# Shaping a minibinder for a sulfur carrier protein

A phenylalanine on a β-strand marks the binding site on the molybdopterin synthase sulfur carrier subunit from Chloroflexota. The site also includes a second phenylalanine, a loop histidine, an arginine and the C-terminal tail.

Target sequence: MSGYSVNHIKLLFFATIRDRIGMKSLELDVPSDMTVKKLKEKLAEEYPGLKDSMKSVLIAVNHEYAFDEAILPGDAEIALFPPVSGG

The 91-residue starting minibinder: MSLREARRIVKRFVRENGSEGRFFLLGAVVNYERARRAGGDNVRALAEAFVDAFRDDFGFSPDDDPYFILIAALELHEALRANPNGYDLNQ

Co-folded model of the target and the binder:
């Protein structure tokens, strides 16, 4: 497709997400129209141990909470952390 | 531990960890707001779960009081949000 481009992003993994993937961070290139939803699907496919975690993970993009529809900007820092409940 | 000590610990942590420290504060706010919207009023239980979940990430001591850590994190997040470029983490 003409005009295709990629963005470089850095993922930061916290708490049980970090334990399950076995790394603190990961840098990768993604299509420039990548969304939070598609990122979660990509991680679930590439890291099967994260599949259940991606159903409930909280995502922050550049220090702001992000929803599934958000498009990832270039050079984004993206944090993945689990939801926490008091019981 | 006192709230004053918890504030110092959280400020130092954010100062020393940059972007990861800022994400820690956001994690605290998001989890606190989710619990509050669900009708939860057991802030201590939430604080214990939060500190336990992030213990290995941030190295909290068993002597740290999770309740004061959460309160300090929420306070610092608001302070940084209100004054993002001028807040002095070294105070």
């Amino acid at each position: 497709m003409s005009g295709y481009s990629v963005n470089h992003i850095k993922l930061l993994f916290f708490a049980t997400i970090r334990d399950r993937i076995g790394m603190k961070s990961l840098e990768l290139d993604v299509p420039s129209d990548m969304t939070v939803k598609k990122l979660k699907e990509k991680l679930a496919e590439e890291y099967p141990g994260l599949k259940d975690s991606m159903k409930s993970v909280l995502i922050a993009v550049n220090h702001e909470y992000a929803f599934d529809e958000a498009i990832l900007p270039g050079d984004a820092e993206i944090a993945l952390f689990p939801p926490v409940s008091g019981g | 531990m006192s709230l004053r000590e918890a504030r110092r610990i959280v400020k130092r942590f954010v100062r020393e960890n940059g972007s990861e420290g800022r994400f820690f504060l956001l994690g605290a706010v998001v989890n606190y707001e989710r619990a509050r919207r669900a009708g939860g009023d057991n802030v201590r239980a939430l604080a214990e779960a939060f500190v336990d979940a992030f213990r290995d990430d941030f190295g909290f001591s068993p002597d740290d009081d999770p309740y004061f850590i959460l309160i300090a994190a929420l306070e610092l997040h608001e302070a940084l949000r209100a004054n993002p470029n001028g807040y002095d983490l070294n105070q």

Every structure and binding effect described here is computed rather than measured. Each mutant is built from and compared with the reference, the best design so far. Substitutions are always in the binder, and target residues are labelled as such.

## Mutant 1: G27A

Q: G27, in the binder's helix 2, only grazes target F81. What does alanine do to predicted affinity?

A: It increases greatly, and G27A joins the reference. A27 rests against target F81, as V30 now does too. The added methyl probably fills a small hydrophobic gap.

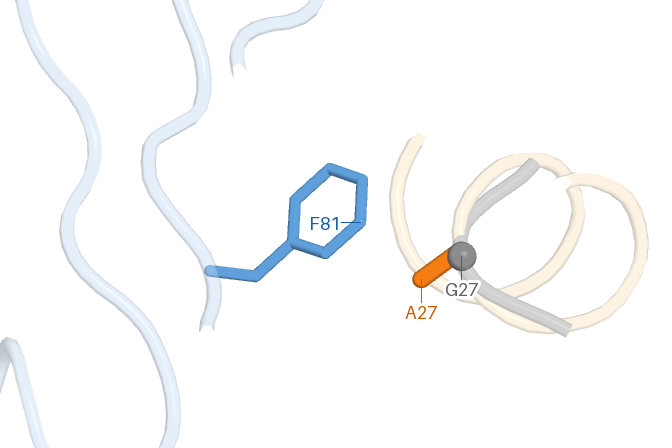
G27A beside target F81, with the old side chain gray, the new one orange and target residues blue. Each close-up shows one of several predicted models, with close polar atoms joined by dashes; only those that persist from model to model count as bonds in the text.

## Mutant 2: L46A, A49Y, D57Y

Q: In helix 3, L46 contacts target V84 and S85, which A49 brushes. D57 touches target F14, hydrogen-bonds to the target's A15 backbone and forms a salt bridge with its R18. Is predicted binding up, down or flat?

A: Far down. No reliable bound arrangement emerges, and no single substitution can be blamed.

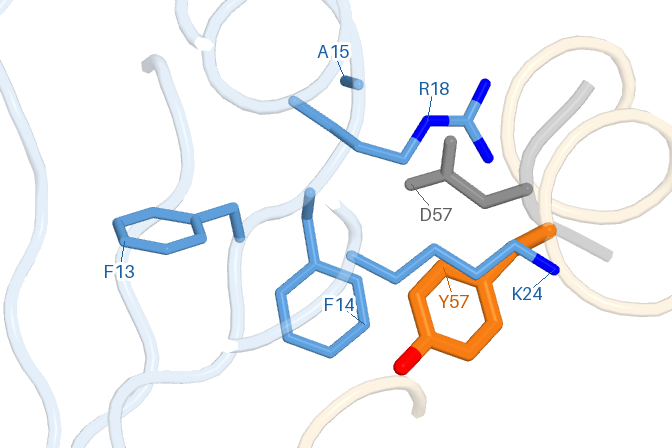
D57Y with target F13, F14, A15, R18 and K24.

## Mutant 3: A27W

Q: A27 sits against target F81. Is a tryptophan version predicted to bind more tightly?

A: No, much less tightly. W27 keeps that contact, reaches target P82 and hydrogen-bonds to its backbone, but contacts with target R18 and S85 are lost elsewhere. The bulky ring probably displaces the binder.

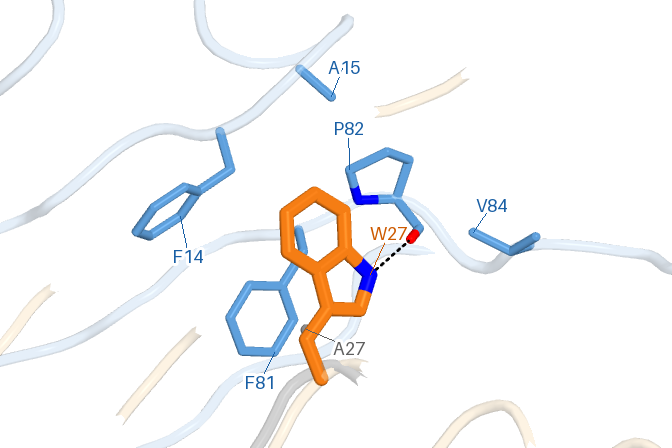
A27W with target F14, A15, F81, P82 and V84.

## Mutant 4: L26V

Q: L26, in helix 2, lies against target A60, H63 and E64. How does valine affect affinity?

A: Predicted affinity increases, and L26V is carried forward. V26 touches only target H63, while F23 gains target N62. A shorter side chain may let the neighbouring ring settle better.

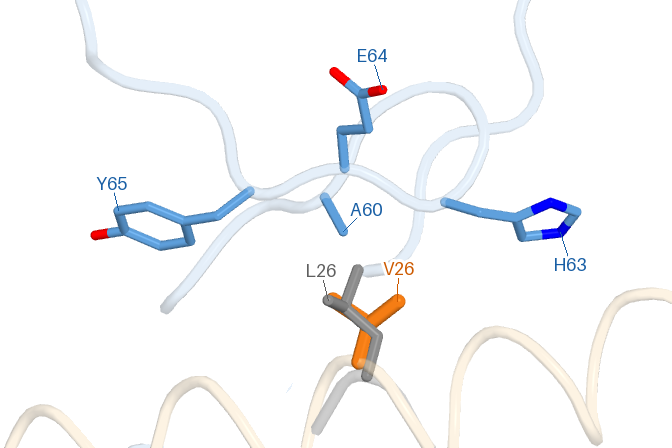
L26V with target A60, H63, E64 and Y65.

## Mutant 5: G18P

Q: The binder's loop residue G18 has no lasting target contact. Does proline send binding up, down or flat?

A: Flat, by prediction, so glycine stays. P18 skims target H63, while S19 loses its hydrogen bond to that histidine.

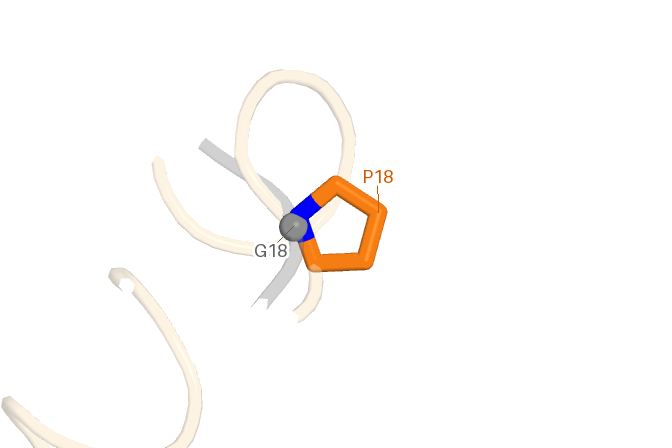
G18P, with no target residue near enough to draw.

## Mutant 6: A45L, L46Q, D57W

Q: Along helix 3, A45 meets target G86, L46 meets target V84 and S85, and D57 engages target F14, A15 and R18. Does this mutant bind more tightly?

A: No, predicted binding is far weaker, with no dependable placement on the target. Losing both a hydrophobic contact and a salt bridge could explain it, but the effects cannot be separated.

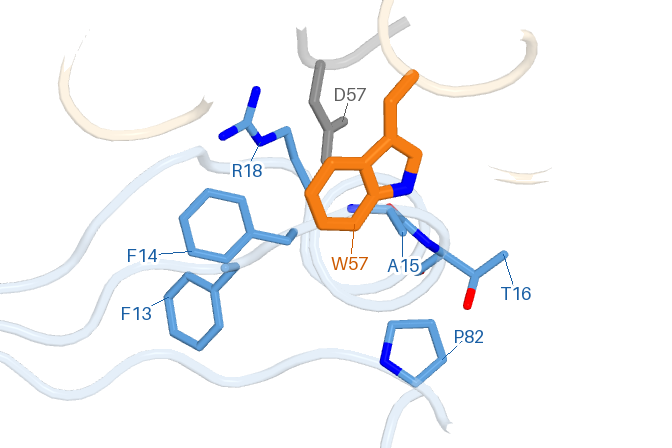
D57W, laid onto the reference's pose, with target F13, F14, A15, T16, R18 and P82.

## Mutant 7: F23V

Q: F23, in helix 2, nestles among target L12, F14, A60, N62, H63, E77, I78 and A79. What is valine's effect on affinity?

A: Computed affinity decreases. V23 reaches only target F14 and A79, apparently too small to cover the patch.

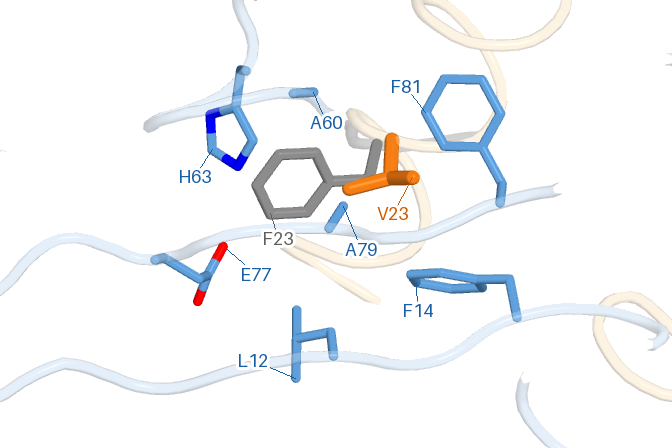
F23V with target L12, F14, A60, H63, E77, A79 and F81.

## Mutant 8: N17R

Q: N17, in helix 1, makes no persistent target contact. With arginine, is modelled binding up, down or flat?

A: Down. R17 finds no stable partner either. Elsewhere, E20 and F23 lose target F14, and F23 loses target N62, while contacts form with target P82 and G86. Any effect seems indirect.

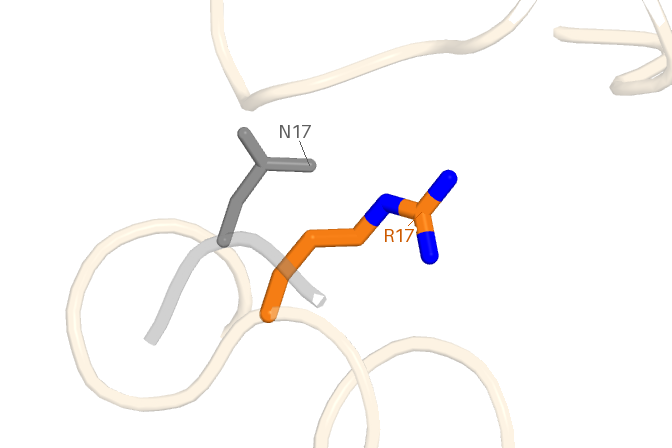
N17R, with no target residue close enough to show.

## Mutant 9: A27R

Q: Does replacing A27, the methyl against target F81, with arginine tighten predicted binding?

A: No, it loosens greatly. R27 touches target L58, F81 and V84 and hydrogen-bonds to the backbone of target P82 and G87. However, N31 loses its hold on target P83 and V84, and V30 leaves target F81. Like tryptophan, arginine seems too large here.

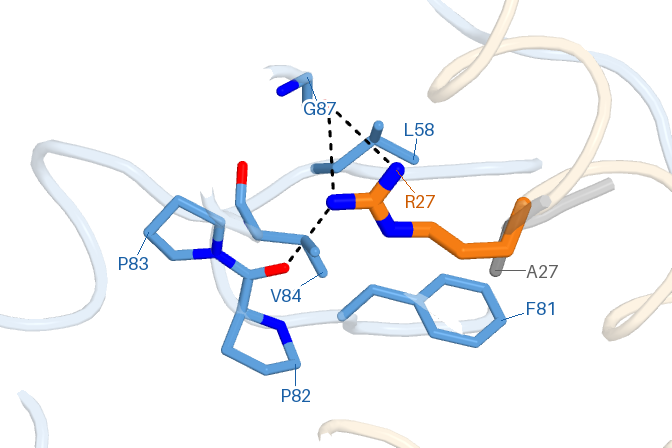
A27R with target L58, F81, P82, P83, V84 and G87.

## Mutant 10: F58L

Q: F58, in helix 3, leans on target F14. How does affinity respond to leucine?

A: It is predicted to decrease. The leucine keeps no regular target contact, suggesting that hydrophobicity needs the ring's reach to count here.

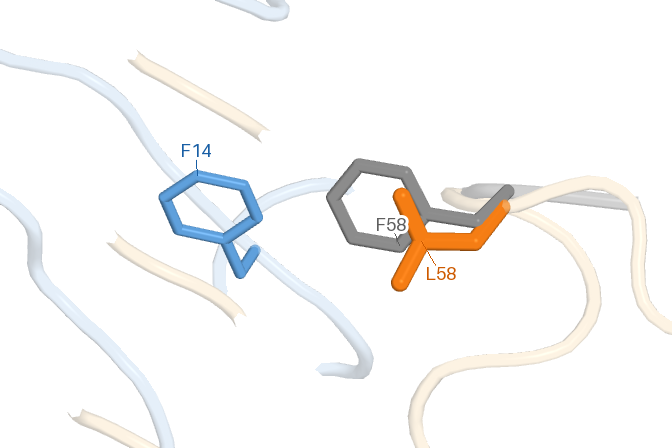
F58L with target F14.

## Mutant 11: A27T

Q: Threonine replaces A27 beside target F81. Is computed binding up, down or flat?

A: Flat, and alanine stays. T27 preserves the contact with target F81, so the space apparently accepts a small branched side chain.

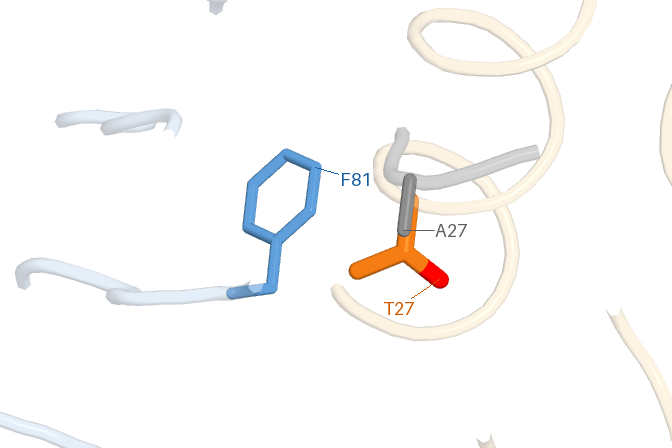
A27T with target F81.

## Mutant 12: A35Y, R37A, I71V

Q: A35 and R37 in helix 2, and I71 in helix 4, all lack consistent target contacts. Does changing them tighten binding?

A: No, predicted binding is about as tight, and the reference stands. Y35 and L46 pick up target G86, but touching a probably flexible tail glycine may be worth little.

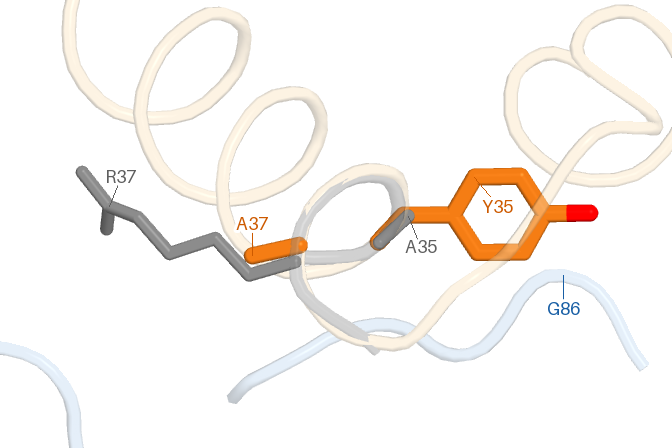
A35Y and R37A with target G86.

## Mutant 13: E20F

Q: E20, in helix 2, lies against target F14. What does phenylalanine do to modelled affinity?

A: Nothing discernible, so glutamate stays. F20 also touches target F14, while D57 packs less against target R18. The ring seems to add little.

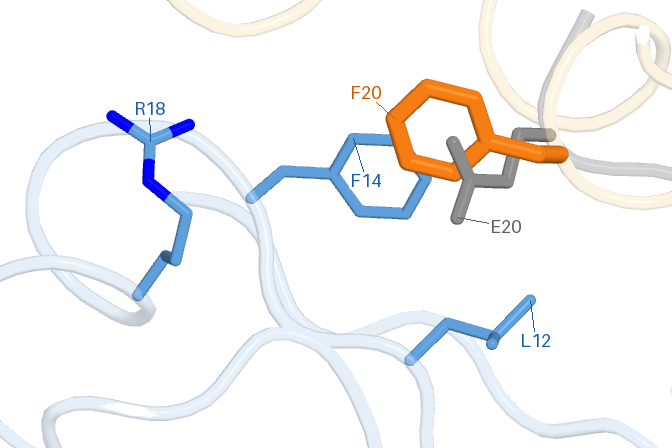
E20F with target L12, F14 and R18.

## Mutant 14: D57Q

Q: D57 contacts target F14, bonds to the target's A15 backbone and pairs with its R18. With glutamine, is binding up, down or flat?

A: Down, in the prediction. Q57 retains the packing and hydrogen bond but loses the salt bridge, which points to the missing negative charge.

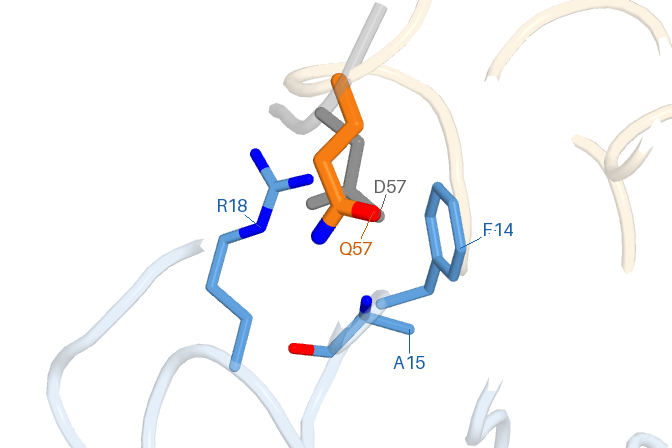
D57Q with target F14, A15 and R18.

## Mutant 15: N31L, R34I, F58K

Q: In helix 2, N31 touches target P83 and V84, hydrogen-bonding to the latter's backbone, and R34 touches target L58. F58 meets target F14. Is this mutant predicted to bind more tightly?

A: No, far less tightly. L31 keeps only packing against target V84, I34 loses contact, and K58 merely brushes target R18. Any of these losses could contribute.

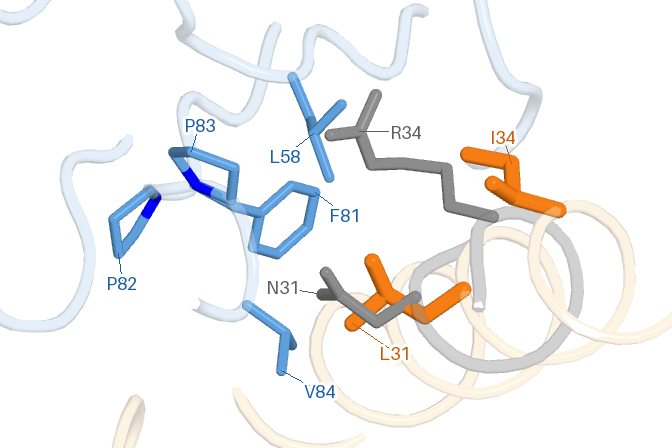
N31L and R34I with target L58, F81, P82, P83 and V84.

## Mutant 16: F13I, N17R, R37A

Q: The binder's F13 and N17 in helix 1, and R37 in helix 2, have no sustained target contacts. How does replacing them affect affinity?

A: Predicted affinity increases, and all three substitutions are kept. None adds a favorable contact, and R17 sits near the like-charged target R18. N17R alone scores worse, and the contacts do not explain this gain.

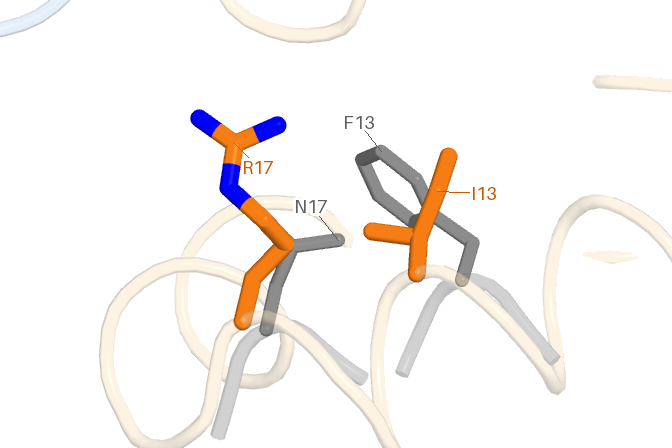
N17R and F13I, with no target residue near enough to draw.

## What this target wants

The best design is mutant 16, which carries F13I, N17R, L26V, G27A and R37A and is predicted to bind far better than the start.

Its sequence: MSLREARRIVKRIVRERGSEGRFFLVAAVVNYERARAAGGDNVRALAEAFVDAFRDDFGFSPDDDPYFILIAALELHEALRANPNGYDLNQ

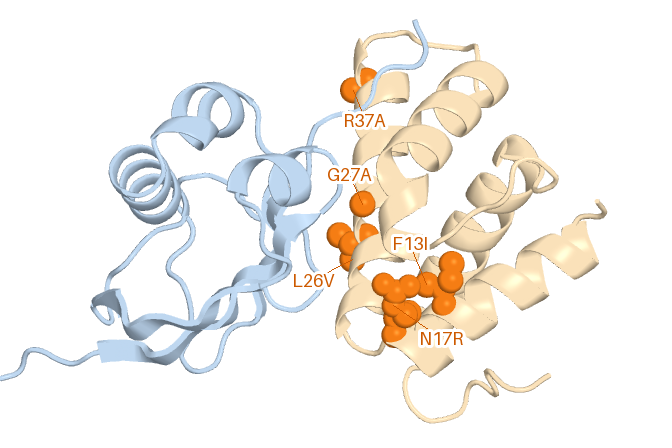
The final complex, with the target pale blue, the binder pale orange and side chains that differ from the start as orange spheres.

On helix 2, the predictions favor a large aromatic at binder position 23, covering the patch around target F14, A60 and A79. Beside it, valine is preferred to leucine at 26. Position 27 needs a small side chain against target F81: alanine or threonine suits it, while glycine, tryptophan and arginine fare much worse.

On helix 3, they favor phenylalanine at 58 against target F14 and an acidic residue at 57 near target R18, although E20 supplies that salt bridge in the final model. N31 and L46 hold the target's tail and R34 meets target L58. These look worth keeping, but the evidence comes only from combined substitutions.

The predictions argue against shrinking the aromatics at 23 and 58, neutralizing 57 or crowding 27, where a big side chain gains contacts of its own while others are lost.